Researcher: The site on this target, a peptidyl-prolyl cis-trans isomerase, mixes arginines and lysines with greasy side chains and exposed backbone. How does an 84-residue minibinder satisfy all of that at once?

The target is: MDLPPNWVTRHSRTYNKEYYFNTVTKESRWDPPAADNERVRASHLLVKHKDSRRPSSWREENITRSKEEALEILEEYQRKIEDGKETLSALATNFSDCSSAKRGGDLGYFERGQMQKPFEEAAFALQVGELSKPVWTDSGVHLILRTA

The starting binder is: DELESLREFILAAIEAFEEYRREFSRLSERAREQFVANIMGFPEARRAYREYRGNPGALEEFRRILFEKYLSLDIIDMYFPEEQ

A model of the two together, with the target as the first chain:
Amino acid sequence: MDLPPNWVTRHSRTYNKEYYFNTVTKESRWDPPAADNERVRASHLLVKHKDSRRPSSWREENITRSKEEALEILEEYQRKIEDGKETLSALATNFSDCSSAKRGGDLGYFERGQMQKPFEEAAFALQVGELSKPVWTDSGVHLILRTA
Amino acid sequence: DELESLREFILAAIEAFEEYRREFSRLSERAREQFVANIMGFPEARRAYREYRGNPGALEEFRRILFEKYLSLDIIDMYFPEEQ
Repeated sequence: MDLPPNWVTRHSRTYNKEYYFNTVTKESRWDPPAADNERVRASHLLVKHKDSRRPSSWREENITRSKEEALEILEEYQRKIEDGKETLSALATNFSDCSSAKRGGDLGYFERGQMQKPFEEAAFALQVGELSKPVWTDSGVHLILRTA
Repeated sequence: DELESLREFILAAIEAFEEYRREFSRLSERAREQFVANIMGFPEARRAYREYRGNPGALEEFRRILFEKYLSLDIIDMYFPEEQ
């Protein structure tokens, strides 16, 4: 049985029995954790604007573009990805205003209830390999690629 | 255990800076756990930590890598702050 991420088997000496252990949350269970169809992995490309929660990035100390300009920039990236000319990972590495650019935009895994709501809703609506339309959060405007 | 010690290092690194501590504390417990789990899930982060463990003089280099690539206010901002 394949285990969800961060779950391993361990041995209980007290009960002489195998159990499941989450190496991050430290949760223990006797039964296998569900193969979690409520968990996705996604990458993103973020374009910030002057009204973003944190209008600064590794690319630009003081971001001054408007929301409308941010969307235009993001839509150009969307077109390049949809035309097959670029990948989200390559564009995010070079142009994302999120420090996840250093990882090709990869945010890792998350469940419902963990990410900004608009981001979560968009990511969970995607099939693996599917690119979202532009998504707004307090951080700015995103393209989201579901990778698992 | 290497994973447990890395986890504690990440948590201590967050606590060392008020802005990181403040922003991280706004997340739900499950969001905090997933954020840390994701860092620990990157092989590059684990390798960098292992290198530091083998050479304690590399502490500042490991901290630099961690904050540049893995611990990030931008990434913390992606997580849901619980309505309060």

Modeller: At the start, the binder's helix 3 lies along the target's L107 to Q114. Helix 6 carries acids toward the target's K48, R53 and R54, and a methionine into a mostly hydrophobic pocket. None of these binders has been made or tested, so structures and outcomes alike are predictions. Each candidate carries one or more swaps in the binder and is compared with the baseline, the best design so far.

Researcher: Are Q34R, N38L and F80L together an improvement or a regression?

Modeller: A large predicted regression. The binder's N38 hydrogen-bonds to the backbone of the target's L107 and Y109, which a leucine side chain cannot do. R34 keeps the target's Q114 but loses Y109 and F110, and L80 gives up a backbone bond to that same Q114. Any of these losses could contribute.

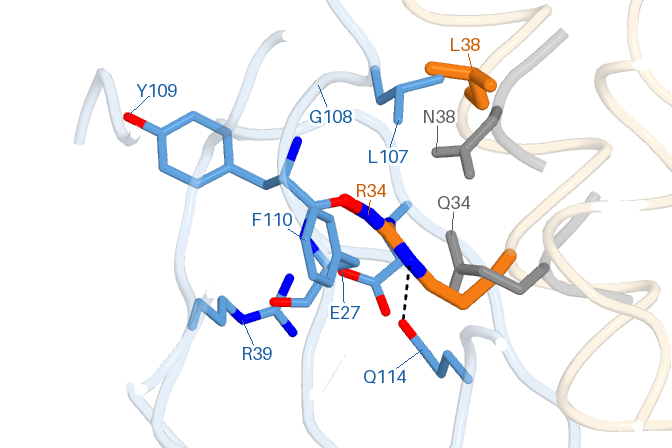
Q34R and N38L near the target's L107, Y109, F110 and Q114, with old side chains gray, new ones orange and target residues blue. These views use one predicted model apiece and draw its polar contacts as dashes; the description keeps to bonds found in a majority of the models.

Researcher: Is Y70K with D77M predicted to improve on the baseline?

Modeller: No, it is a long step backward, with no reliable placement on the target. In the baseline, the binder's Y70 rests against the target's R103, and D77 forms salt bridges with the target's R53 and R54. Removing an acid and adding a lysine plausibly suits this positive surface poorly.

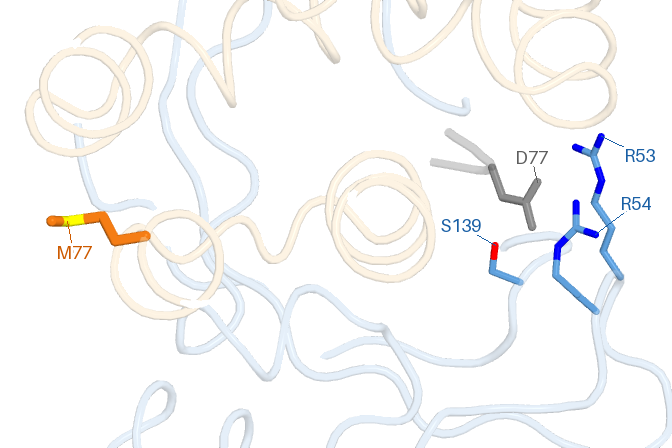
D77M, laid onto the earlier design's pose, with the target's R53, R54 and S139.

Researcher: Evaluate the effect of A31E, S72L and D77E on affinity.

Modeller: Predicted affinity falls sharply, and the binding pose is uncertain. The binder's small A31 sits against the target's Q114, and S72 hydrogen-bonds to the target's S99. Glutamate may crowd the first spot, leucine lacks the hydroxyl for the second, and E77 keeps its charge but changes its reach. These effects cannot be separated.

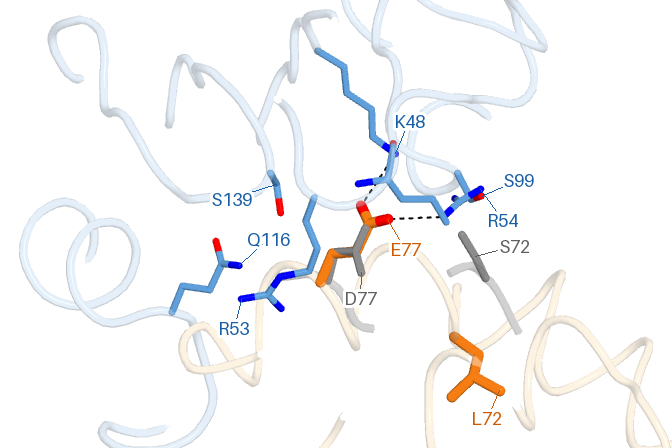
D77E and S72L with the target's R53, R54 and S99.

Researcher: Any binding penalty from M78T?

Modeller: Yes, a heavy predicted penalty, and no trustworthy pose emerges. The binder's M78 nestles among the target's H44, L107, F119 and H142, while its backbone bonds to the target's Q116. Short, branched threonine probably cannot fill the pocket as a long, flexible methionine does.

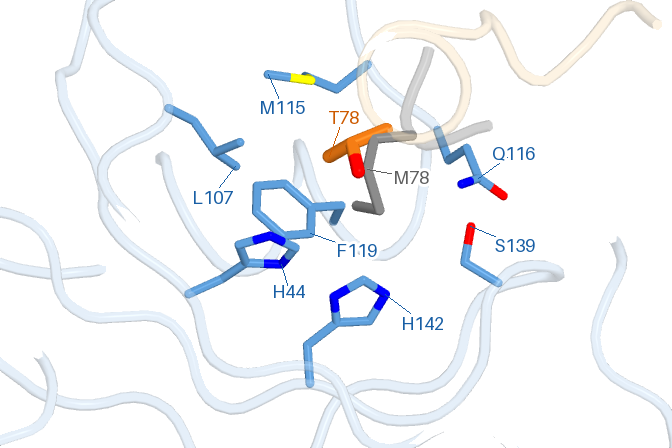
M78T with the target's H44, L107, F119 and H142.

Researcher: How does A37F alter the interaction?

Modeller: The modelled interaction is diminished. The binder's A37, in helix 3, has no lasting contact with the target, and phenylalanine only grazes the target's R39. The contacts don't explain the decline.

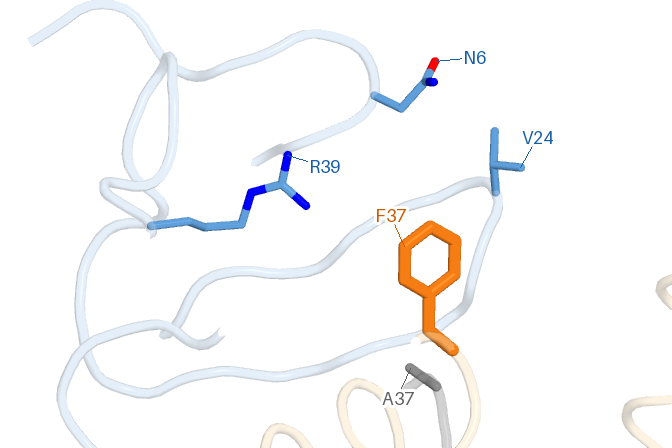
A37F with the target's N6, V24 and R39.

Researcher: Which direction does binding move with F42Y and P81D?

Modeller: Upward in the prediction, so both enter the baseline. The binder's loop residue F42 leans on the target's R103 and D106. Tyrosine keeps the ring against that arginine and adds hydrogen bonds to both residues. That is an appealing explanation, but P81D comes with it, although position 81 makes no persistent contact before or after. The gain comes despite the binder's F80 shifting from the target's Q114 and M115 to R53.

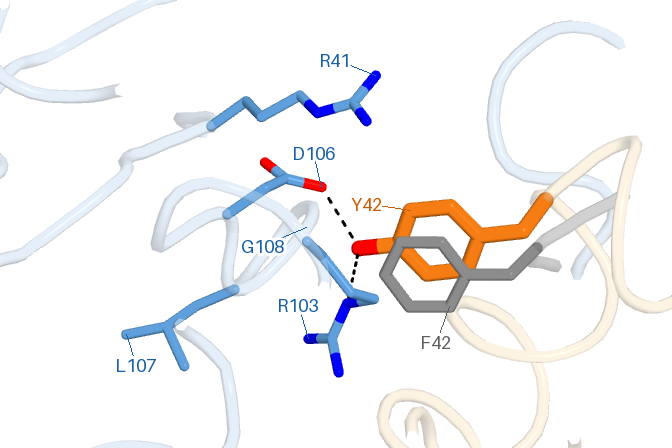
F42Y with the target's R103 and D106.

Researcher: Is the candidate with E23D, R30I and D81P an improvement or a regression?

Modeller: A severe predicted regression. The binder's I30 keeps a backbone bond to the target's Q114 but cannot replace arginine's salt bridge with the target's E111. D23 pairs with the target's R54 instead of R53, while the binder's E19 loses R54 and its D77 loses R53. Weaker charge pairing may be the cause; the restored P81 stays clear of the target.

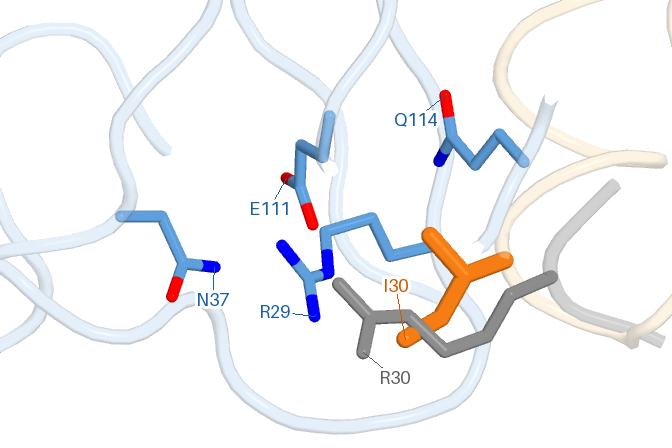
R30I with the target's E111 and Q114.

Researcher: Is K69N predicted to be an improvement?

Modeller: Yes, and it joins the baseline. In helix 5, the binder's K69 lies against the target's K102, and asparagine turns that contact into a hydrogen bond while keeping the backbone bond to the target's R103. Removing a positive charge beside these basic residues probably helps. Elsewhere the binder's F80 regains the target's Q114, while Y42 loses its hydrogen bond to the target's R103.

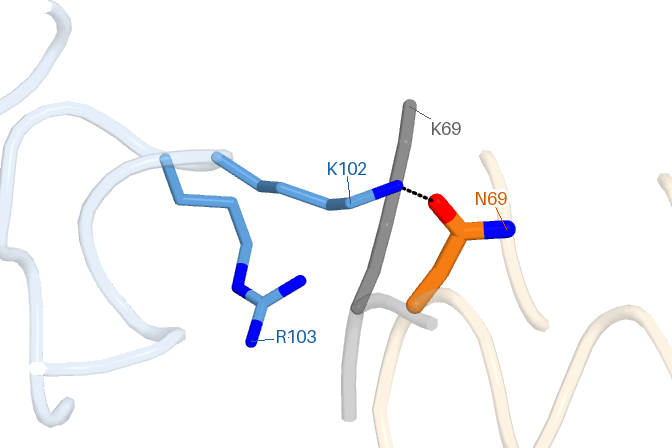
K69N with the target's K102 and R103.

Researcher: What does I75E do to affinity?

Modeller: It has no discernible predicted effect, so the baseline keeps isoleucine. In helix 6, the binder's I75 touches the target's S100 and L107. Glutamate retains both, adding a salt bridge to the target's R103 and a hydrogen bond to S99. However, the binder's D77 loses its bridge to the target's R53, and F80 slips off the target's Q114. Gains and losses may cancel.

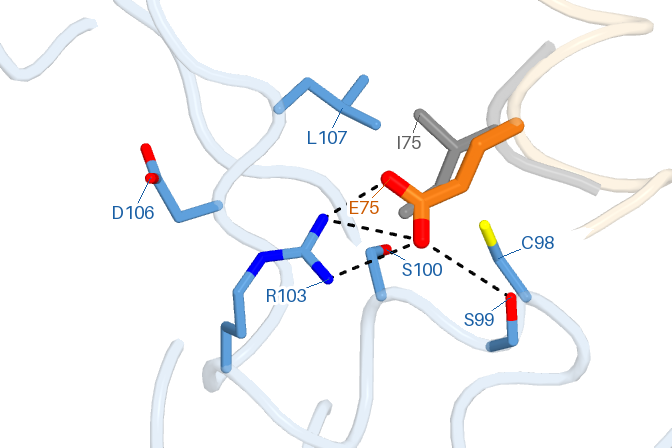
I75E with the target's S99, S100, R103 and L107.

Researcher: Any penalty from Y49F, I75E and F80L together?

Modeller: None; the prediction is a bonus, and all three enter the baseline. The binder's E75 again bridges to the target's R103. This time L80 holds the backbone bond to the target's Q114 and fits against G113 and M115 too, and the binder's Y42 recovers its hydrogen bond to the target's R103. Position 49, in helix 4, stays off the interface. Since I75E alone is neutral, the gain presumably needs at least one of its companions. F80L also appears in the first candidate, so its value may depend on context.

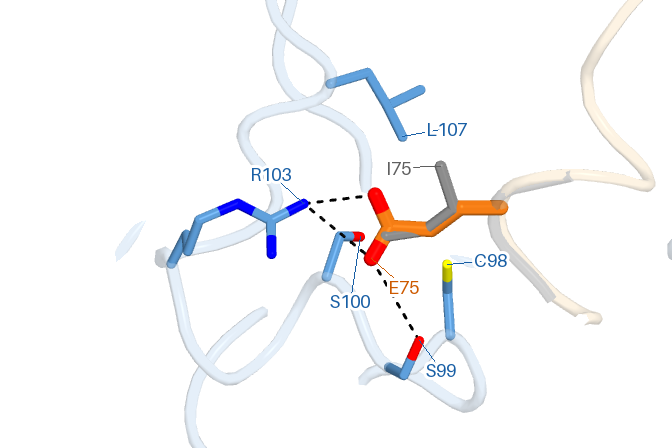
I75E with the target's S100, R103 and L107.

Researcher: How does L73F change the interaction?

Modeller: It is predicted to weaken it. Either side chain at binder position 73 lies against the target's R54, but with phenylalanine the binder's E19 loses its salt bridge to that arginine, and E75 loses touch with the target's L107. The larger ring may disturb the neighboring fit.

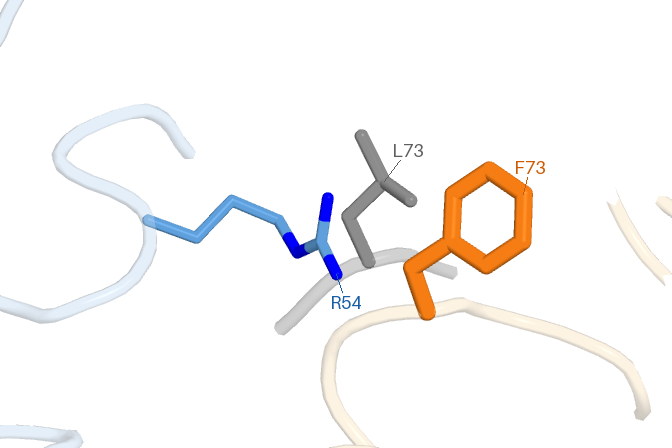
L73F with the target's R54.

Researcher: Which way does binding move with E23Y and E75D?

Modeller: Steeply downward, in the model. In this baseline the binder's E23 pairs with the target's R54, and tyrosine makes no lasting contact in its place. D75 still bridges to the target's R103 and bonds to S99, but the shorter acid no longer rests on S100 and L107. The binder's Q34 also loses its backbone partner, the target's Y109. Either swap could be responsible.

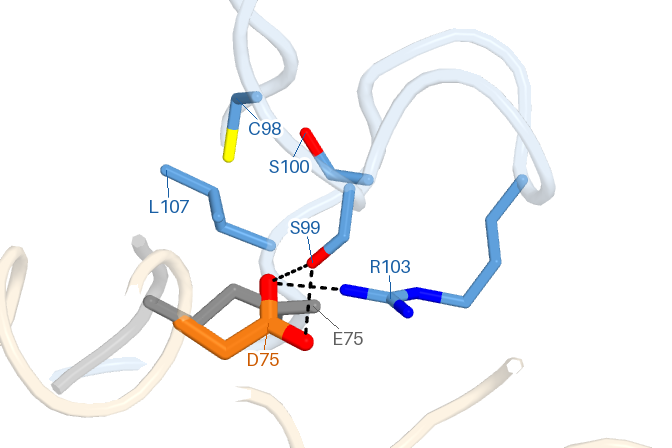
E75D with the target's S99, S100, R103 and L107.

Researcher: Do E19V, D74E and L80E make an improvement or a regression?

Modeller: A major predicted regression. The binder's V19 cannot keep the salt bridge to the target's R54. E74 still touches the target's C98 but loses aspartate's bridge to K48 and its bond to the backbone of S99, suggesting that length matters there as well as charge. E80 gains a bridge to the target's K117, yet the candidate still falls well short.

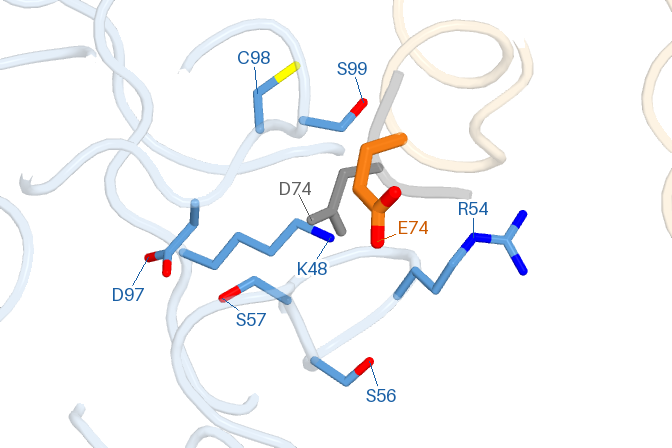
D74E with the target's K48, C98 and S99.

Researcher: Are R26F, L73F and Y79D predicted to beat the baseline?

Modeller: No, they fall far behind, without a dependable pose. R26F removes a positive charge near the target's R53, which might seem helpful. But L73F is already unfavorable alone, and Y79D replaces a ring lying against the target's M115 with a small acid. The individual costs are unresolved.

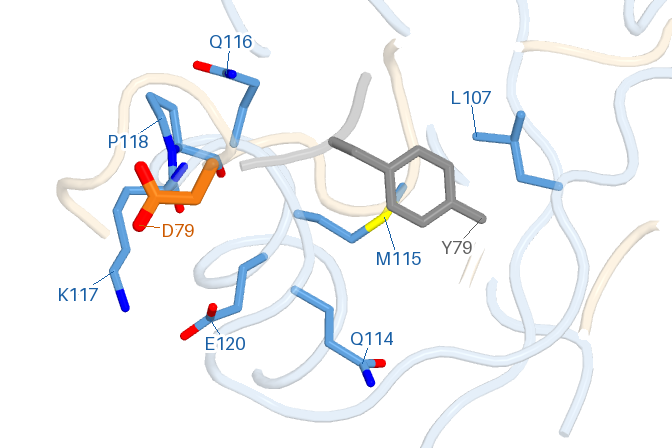
Y79D, laid onto the earlier design's pose, with the target's Q114, M115 and Q116.

Researcher: Evaluate the effect of E23L and E75L on affinity.

Modeller: Computed affinity decreases. The binder's L23 merely brushes the target's R54, and L75 touches the target's S100 while losing R103 and L107. Both salt bridges disappear. Because isoleucine and glutamate tie at position 75 in an earlier baseline, losing that charge need not be the main cause.

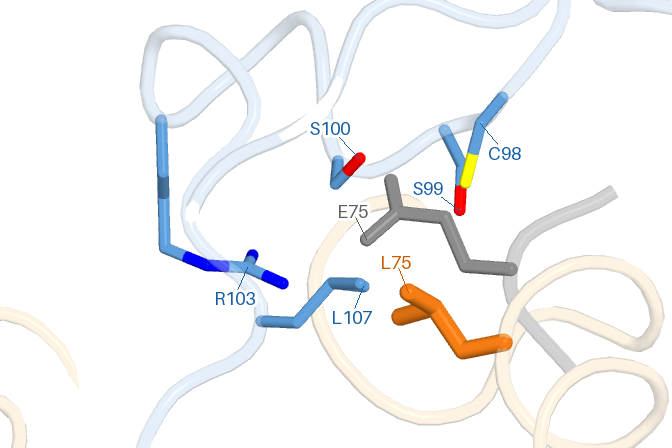
E75L with the target's S100, R103 and L107.

Researcher: Any penalty from E33D, S72P and D81P?

Modeller: Yes, a large one is predicted. Proline at binder position 72 still touches the target's S99 but loses serine's hydrogen bond, and nearby D74 loses the target's K48. D33 finds new contacts with the target's R29 and W30, though it sits near the like-charged D31. P81 gives up only a glancing contact. Disruption at the start of helix 6 is one possible cause.

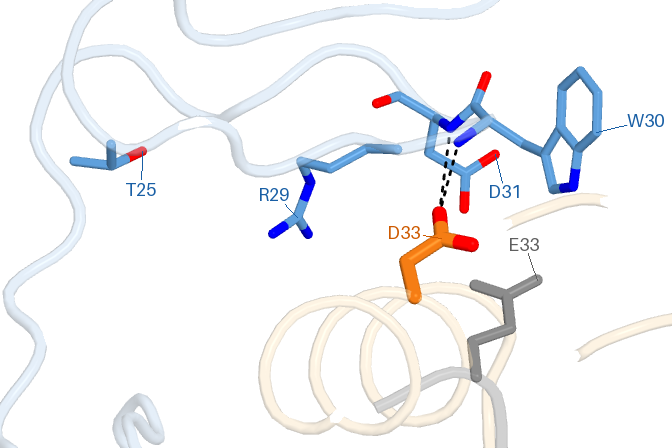
E33D with the target's R29, W30 and D31.

Researcher: How do Y42D, N69F and D77S alter the interaction?

Modeller: The predicted interaction is greatly diminished. The binder's D42 hardly reaches the target's R103 and loses tyrosine's hydrogen bonds. S77 cannot form salt bridges with the target's R53 and R54, and the binder's E19 and E23 also let go of R54. F69 keeps the backbone bond to the target's R103 and rests against K102. The lost polar contacts probably dominate.

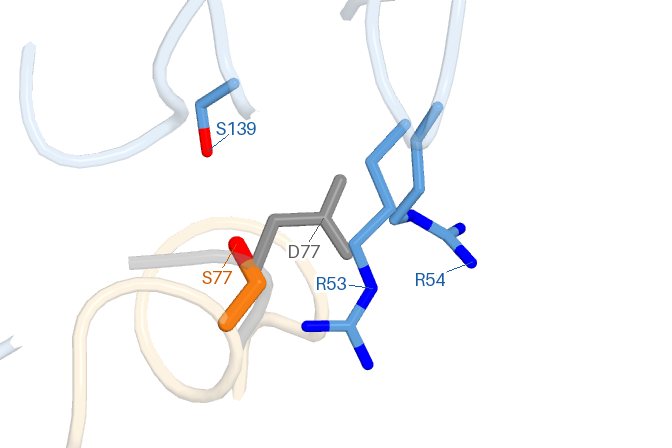
D77S with the target's R53, R54 and S139.

Researcher: Which direction does binding move with R7G, L73I and E75R?

Modeller: Far downward in the prediction, and no convincing pose remains. E75R puts a positive charge where the baseline pairs with the target's R103, so repulsion is plausible. L73I changes the shape beside the target's R54, and R7G, away from the interface, could loosen the binder's helix 1.

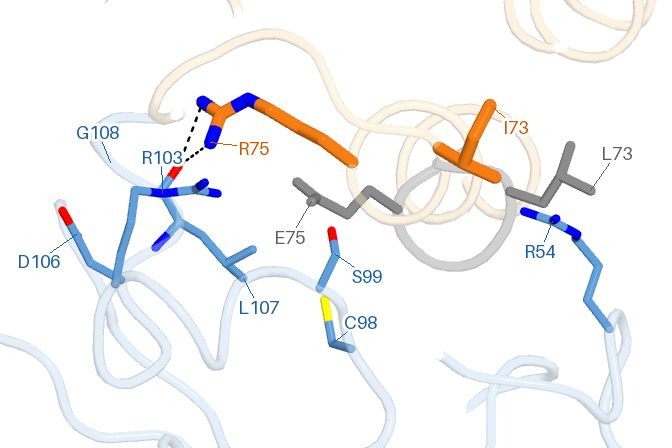
E75R and L73I with the target's R54, R103 and L107.

Researcher: Which design is best overall?

Modeller: The baseline carrying F42Y, Y49F, K69N, I75E, F80L and P81D. It is predicted to bind far better than the start, with a confidently modelled interface.

Its sequence is: DELESLREFILAAIEAFEEYRREFSRLSERAREQFVANIMGYPEARRAFREYRGNPGALEEFRRILFENYLSLDEIDMYLDEEQ

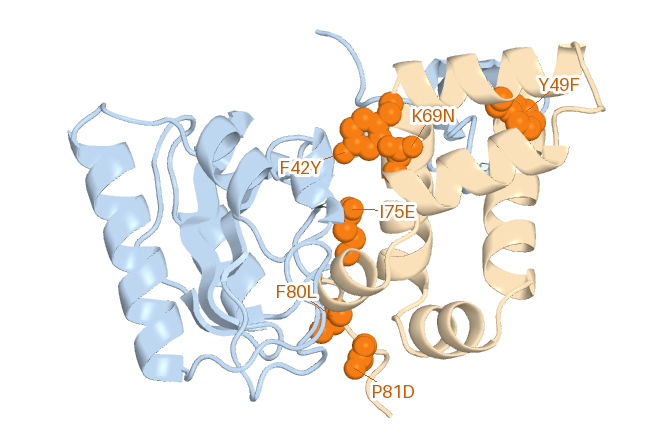
The final complex, with the target pale blue, the binder pale orange and the side chains that differ from the start as orange spheres.

Researcher: What does this target want from a binder?

Modeller: The predictions favor a hydrophobic anchor with well-placed acids around it. The binder's M78 fills the pocket at the target's H44, F119 and H142. Binder E19, E23 and D77 meet the target's R54, with D77 also reaching R53, and binder D74 meets the target's K48. Around the target's K102 and R103, the favored binder residues are a neutral, polar N69, a hydrogen-bonding Y42 and E75, although that glutamate brings no gain alone.

The best design also keeps the binder's amides Q34 and N38 bonded to the target's strand backbone, R30 paired with the target's E111, and S72 bonded to the target's S99. Binder Y79 and L80 supply nonpolar contact and backbone bonds along the target's G113 to Q116.

The clearest things to avoid in the binder are threonine at 78, phenylalanine at 37 or 73, and lysine at 69. Combined swaps also argue, less directly, against removing or resizing the interface acids, or placing a positive charge opposite the target's R103.